Interviewer: The target is a rhodanese domain-containing protein from Saprospirales.

Its sequence is: MWTKDIKNVRAGTLIDVRYREEFDQCNVPGSVNIPWDLHLYYLDELMEYPKPLVFFCEEGYRSGLVALSLQTLGFEEVYNGGCWLDVLNELEADVLTAA

The starting binder is: QLIRLSPEDLRRLMDAAGVSREARRNPFNAKVLGYISFEEIPRKQLDLMVRVLARIFELSPEQEERMRRAAEEVAREQEAAQQ

Designer: Every structure and binding outcome we discuss is a computational prediction, with nothing measured.

Interviewer: Binder Ile36, in helix 3, rests against the target's Leu65. Does I36W leave binding unchanged?

Designer: No, predicted binding drops sharply, and the candidate cannot be placed on the target with confidence. Tryptophan is probably too bulky for the space beside Leu65. The starting design remains the parent, the best so far and the basis for the next substitution.

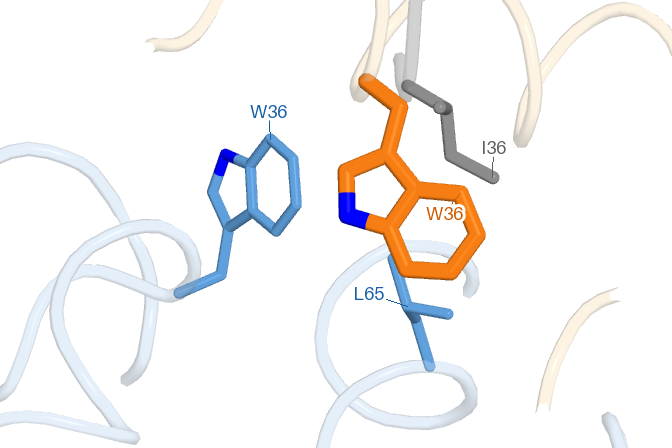
I36W, with the old side chain in gray, the new one in orange, and target Trp36 and Leu65 in blue. Only one of the repeated predictions is pictured each time, with dashes for its possible hydrogen bonds; only those that persist from model to model count as bonds in the text.

Interviewer: Glu39, in a binder loop, hydrogen-bonds to target Tyr19 and lies against Trp36 and Asp37. Would E39M hurt how the binder sticks?

Designer: No, it should actually help a great deal. Methionine gives up the hydrogen bond but touches target Trp36 and Leu40. The likely benefit is replacing a negative charge next to Asp37 with a nonpolar side chain. Binder Phe38, Pro42 and Val52 also gain contacts, while Val32 and Leu48 lose some. This candidate becomes the parent.

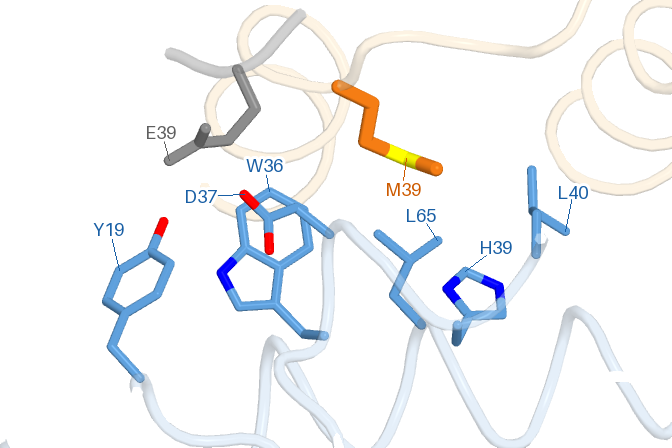
E39M among target Tyr19, Trp36, Asp37 and Leu40.

Interviewer: Binder Phe28, in helix 3, touches target Met1, Trp2 and Tyr61. How does F28Y compare with the parent in affinity?

Designer: The predictions match closely. Tyrosine loses Met1 but still meets Trp2 and Tyr61, so the added hydroxyl seems to bring little gain or cost. The parent keeps phenylalanine.

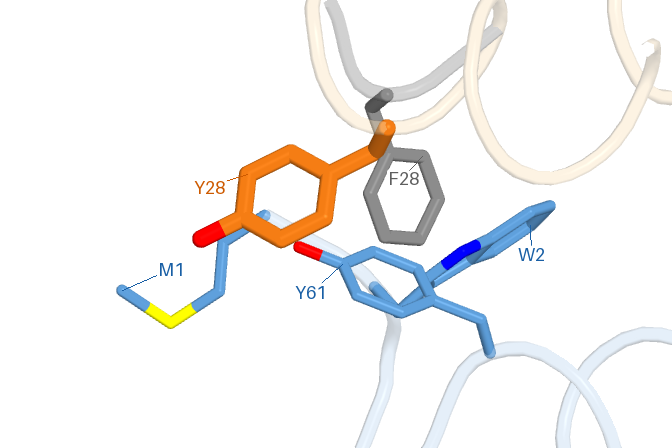
F28Y beside target Met1, Trp2 and Tyr61.

Interviewer: Does replacing that same ring through F28L leave binding unchanged?

Designer: No, computed binding goes down, and the parent stays. Leucine retains target Trp2 and Tyr61 but not Met1. Farther away, binder Phe38 loses target Trp36, and binder Pro42 loses target Leu40, so the cost may come from a shift in how the binder sits.

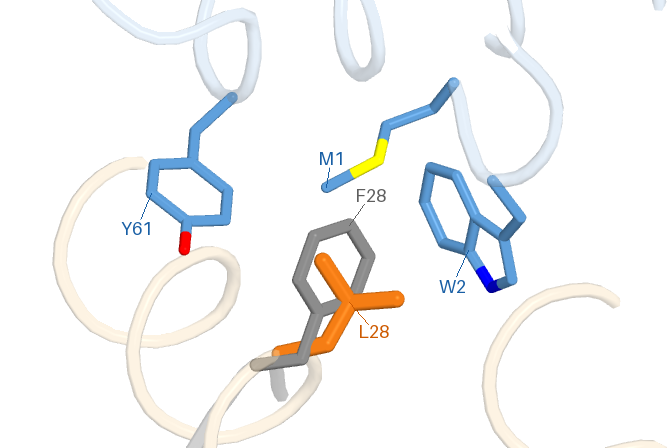
F28L with target Met1, Trp2 and Tyr61.

Interviewer: In the binder's helix 4, Ile56 contacts target Trp2 and Leu68. Would I56R hurt binding?

Designer: Yes, it is predicted to hurt badly. Arginine keeps Leu68 but loses Trp2, and binder Pro42 comes away from target Leu40. A charged group probably suits this hydrophobic patch poorly, so Ile56 stays.

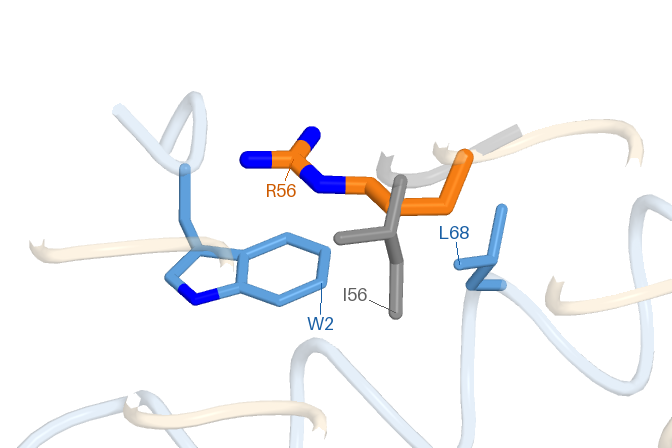
I56R next to target Trp2 and Leu68.

Interviewer: Leu48, in the same binder helix, lies against target Thr72 and Leu73. How does L48A compare with the parent?

Designer: It falls far short in predicted affinity, and no reliable bound arrangement emerges. Alanine presumably cannot reach the surface that leucine covers on this target helix. Leucine is retained.

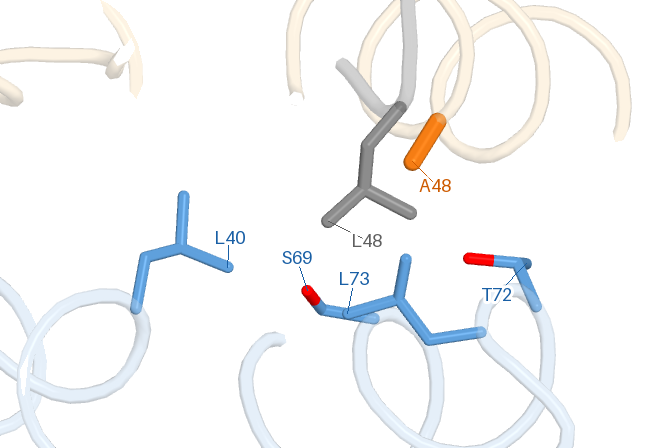
L48A with target Leu40, Ser69, Thr72 and Leu73.

Interviewer: Binder Val32, in helix 3, touches target Trp2 in this parent. Does V32F leave binding as it is?

Designer: No, modelled binding weakens, so valine stays. Phenylalanine reaches target Tyr61 and Leu65 as well as Trp2, so the contacts alone do not explain the decline. The ring may be awkward to fit between the two proteins.

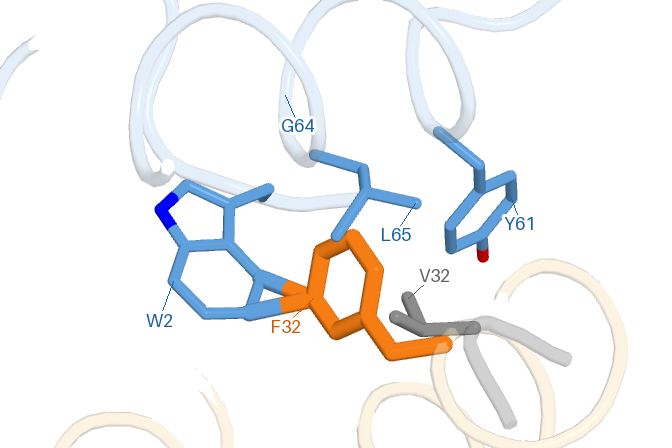
V32F among target Trp2, Tyr61, Gly64 and Leu65.

Interviewer: Arg55, in binder helix 4, lies along target Leu68 and Thr72 and hydrogen-bonds to the latter. Would R55T loosen the binder's hold?

Designer: Yes, that is the prediction. Threonine still touches Leu68, but both the packing and the hydrogen bond with Thr72 disappear. It is probably too short to span the two residues, and the parent keeps arginine.

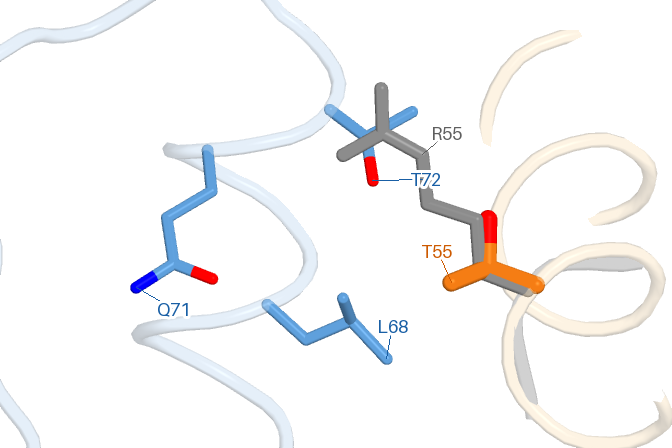
R55T beside target Leu68, Gln71 and Thr72.

Interviewer: Binder Tyr35, in helix 3, meets target Trp36, Tyr61 and Arg62. Where does Y35A stand against the parent?

Designer: Far below it in computed affinity. Alanine reaches only Trp36. New contacts appear elsewhere, including a salt bridge from binder Lys31 to target Glu59 and a backbone hydrogen bond from binder Glu40 to target Tyr41. They apparently cannot replace the broad surface of the ring, so Tyr35 stays.

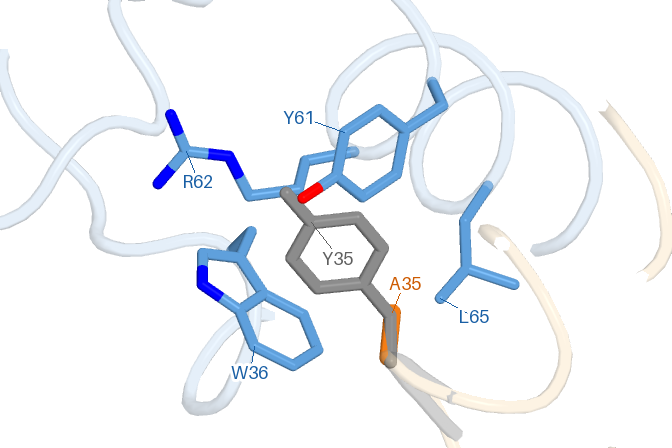
Y35A with target Trp36, Tyr61, Arg62 and Leu65.

Interviewer: A turn earlier in that helix, binder Lys31 leans on target Tyr61. Is binding unchanged by K31I?

Designer: No, it is expected to fall steeply. Isoleucine still touches Tyr61, and the small contact shifts elsewhere offer no clear explanation. Losing a positive charge near target Glu59 may matter, although this parent shows no salt bridge there. Lysine is kept.

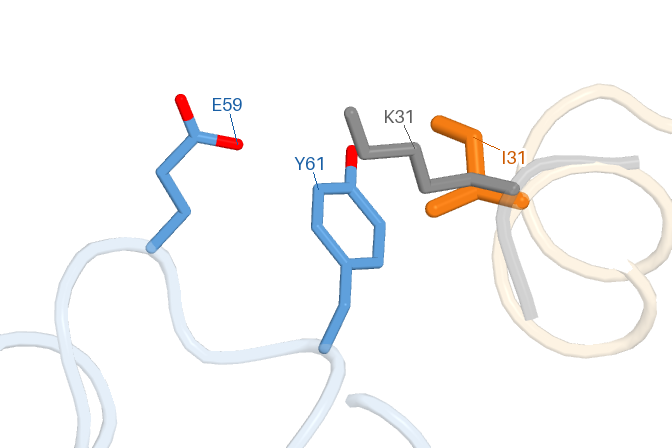
K31I near target Glu59 and Tyr61.

Interviewer: Gln45, in a binder loop, contacts target Leu40. Would Q45F hurt binding?

Designer: No, it should help. Phenylalanine covers target Leu40 and Leu43, and binder Leu48 regains Leu40, although binder Phe28, Phe38 and Pro42 shed contacts. A nonpolar ring plausibly suits these leucines better than a polar amide does. The new parent carries E39M+Q45F.

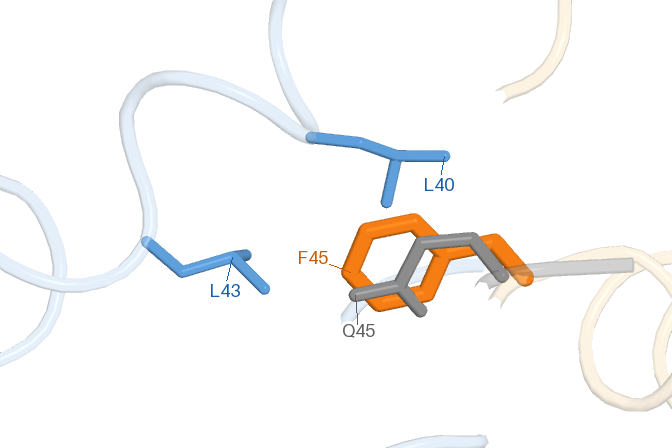
Q45F beside target Leu40 and Leu43.

Interviewer: Binder Phe28 now touches just target Trp2 and Tyr61. How does F28L compare with this parent?

Designer: It matches closely in predicted affinity and is not adopted. Leucine keeps both partners. The contacts it cost earlier are already absent from this parent, which may be why the same substitution now makes little difference.

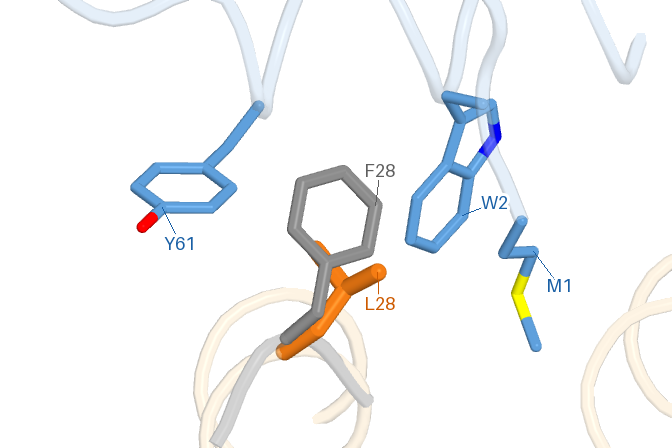
F28L in the E39M+Q45F parent, with target Met1, Trp2 and Tyr61.

Interviewer: Back at binder Ile36, against target Leu65, does I36E leave binding unchanged?

Designer: No, predicted binding is much weaker, with no trustworthy placement of the binder. Burying a carboxylate against leucine is likely costly. Together with the tryptophan result, this suggests a need for both moderate size and nonpolar character. Isoleucine stays.

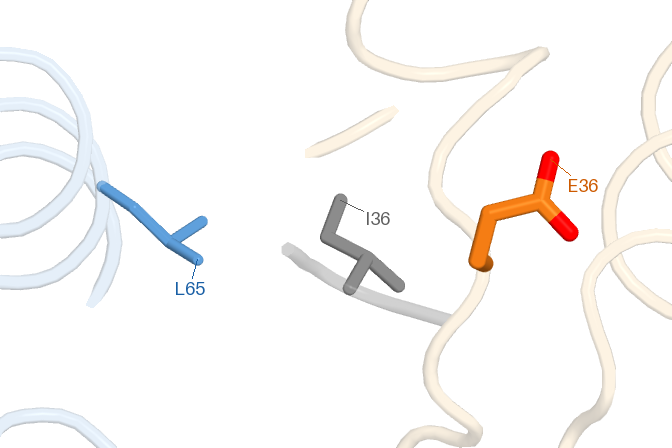
I36E laid onto the parent's pose, beside target Leu65.

Interviewer: Binder Val32 currently contacts target Trp2 and Leu65. Would V32I hurt?

Designer: No, it likely has no real effect. Isoleucine keeps Trp2 and trades Leu65 for target Tyr61. The site seems to accept a little extra bulk, though less than phenylalanine brings. The parent is unchanged.

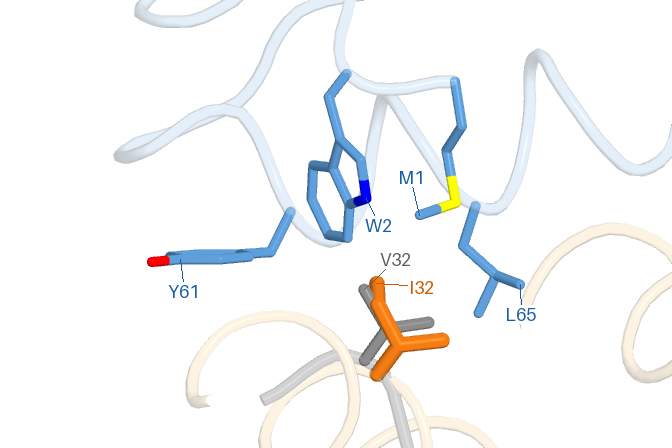
V32I among target Met1, Trp2, Tyr61 and Leu65.

Interviewer: Binder Leu48 now sits against target Leu40, Thr72 and Leu73. How does L48K compare in affinity?

Designer: It is computed to fall far short of the parent and is set aside. Lysine touches only Leu73, and binder Arg51 and Arg55 both lose their hydrogen bonds to target Thr72. Leucine may therefore both fill a hydrophobic site and position helix 4 for those bonds.

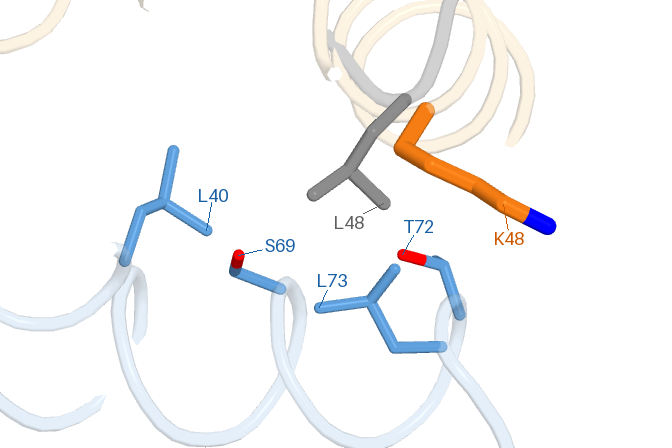
L48K with target Leu40, Ser69, Thr72 and Leu73.

Interviewer: Returning to binder Phe28, against target Trp2 and Tyr61, does F28D leave binding unchanged?

Designer: No, predicted binding goes up. Aspartate keeps both contacts and adds a hydrogen bond to Tyr61, while binder Lys31 forms a salt bridge with target Glu59. These polar links, which neither tyrosine nor leucine produces here, probably account for the gain. The parent becomes F28D+E39M+Q45F.

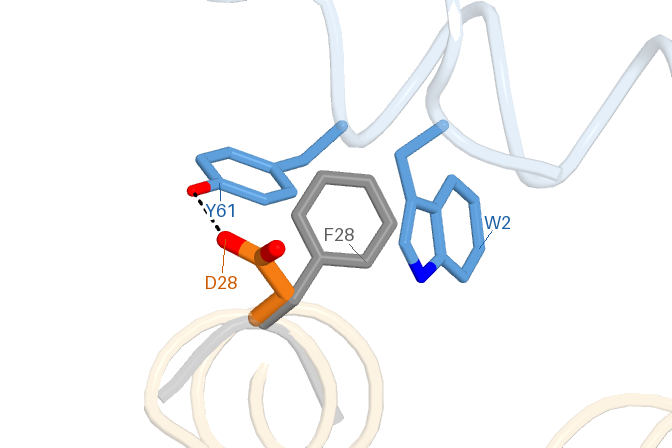
F28D beside target Trp2 and Tyr61.

Interviewer: Binder Arg55 still spans target Leu68 and Thr72, with its hydrogen bond to Thr72. Would R55L hurt how the binder sticks?

Designer: Yes, the predicted loss is large. Leucine only grazes those residues and cannot make the hydrogen bond, and binder Arg51 loses its own bond to the Thr72 backbone. As with threonine, arginine's long reach and polar tip seem to be missed, so it stays.

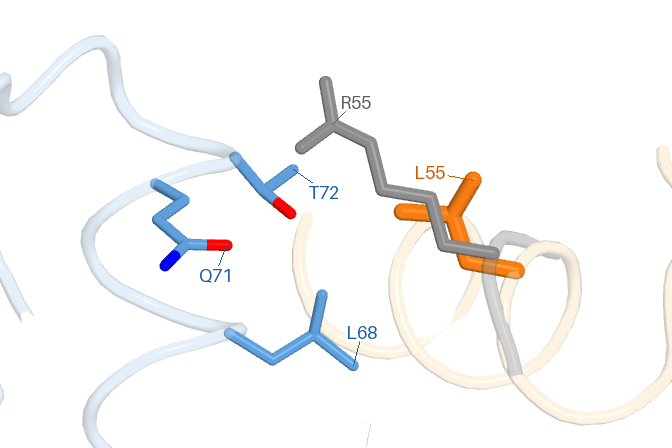
R55L near target Leu68, Gln71 and Thr72.

Interviewer: Phe45, in the binder loop, covers target Leu40 and Leu43. How does F45L compare with the parent?

Designer: Its modelled affinity falls short. Leucine reaches only Leu40, and binder Leu48 loses its contact with that residue. Like glutamine, it misses Leu43, which suggests that reach matters here as well as hydrophobicity. Phenylalanine is kept.

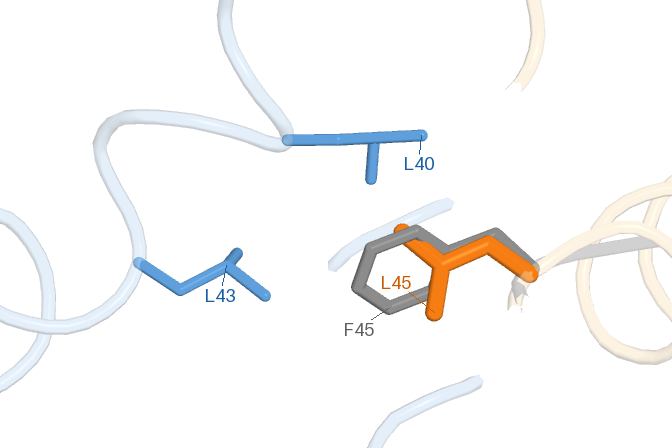
F45L with target Leu40 and Leu43.

Interviewer: Val52, in binder helix 4, nestles against target Leu68, Ser69 and Thr72. Does V52Y leave binding unchanged?

Designer: No, binding is predicted to drop greatly, and the complex is too uncertain to read contacts from. A tyrosine ring probably has no room where the two helices approach so closely. Valine stays.

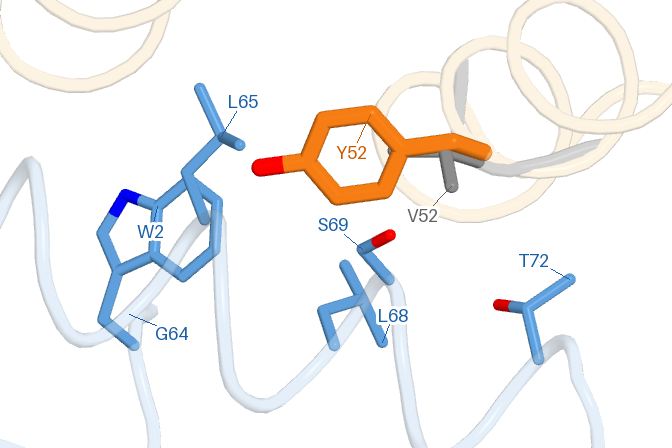
V52Y among target Trp2, Leu65, Leu68, Ser69 and Thr72.

Interviewer: Which candidate is best overall?

Designer: F28D+E39M+Q45F, which has a confidently modelled interface and is predicted to bind far better than the starting design.

Its sequence is: QLIRLSPEDLRRLMDAAGVSREARRNPDNAKVLGYISFMEIPRKFLDLMVRVLARIFELSPEQEERMRRAAEEVAREQEAAQQ

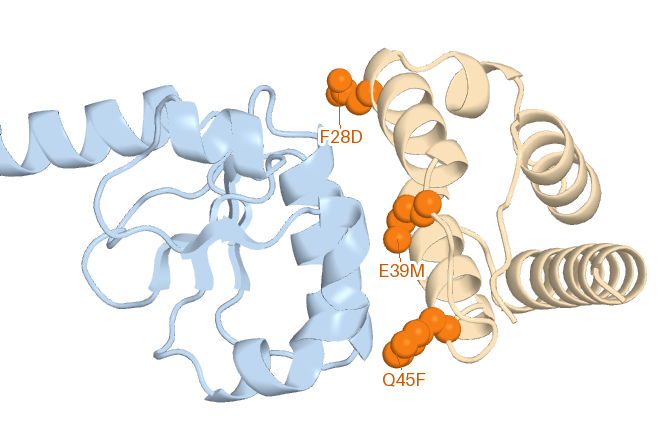
The final complex, with the target in pale blue, the binder in pale orange, and the side chains from F28D+E39M+Q45F as orange spheres.

Interviewer: What does this target want from a binder?

Designer: The predictions favor closely fitted nonpolar side chains along the target helix that runs through Leu65, Leu68 and Leu73. Binder Ile36, Leu48, Val52 and Ile56 supply them, with valine or isoleucine at position 32. Aromatic rings are favored at binder position 35, across target Trp36, Tyr61 and Arg62, and at position 45, over target Leu40 and Leu43. At position 39, uncharged methionine is preferred beside target Trp36.

Around that core, the predictions favor specific polar partners: binder Asp28 for target Tyr61, binder Lys31 for target Glu59, and binder Arg51 and Arg55 for target Thr72. They argue against an acid beside target Asp37, charges at binder positions 36, 48 and 56, large rings at 32, 36 and 52, and shorter side chains at 31, 35, 45, 48 and 55.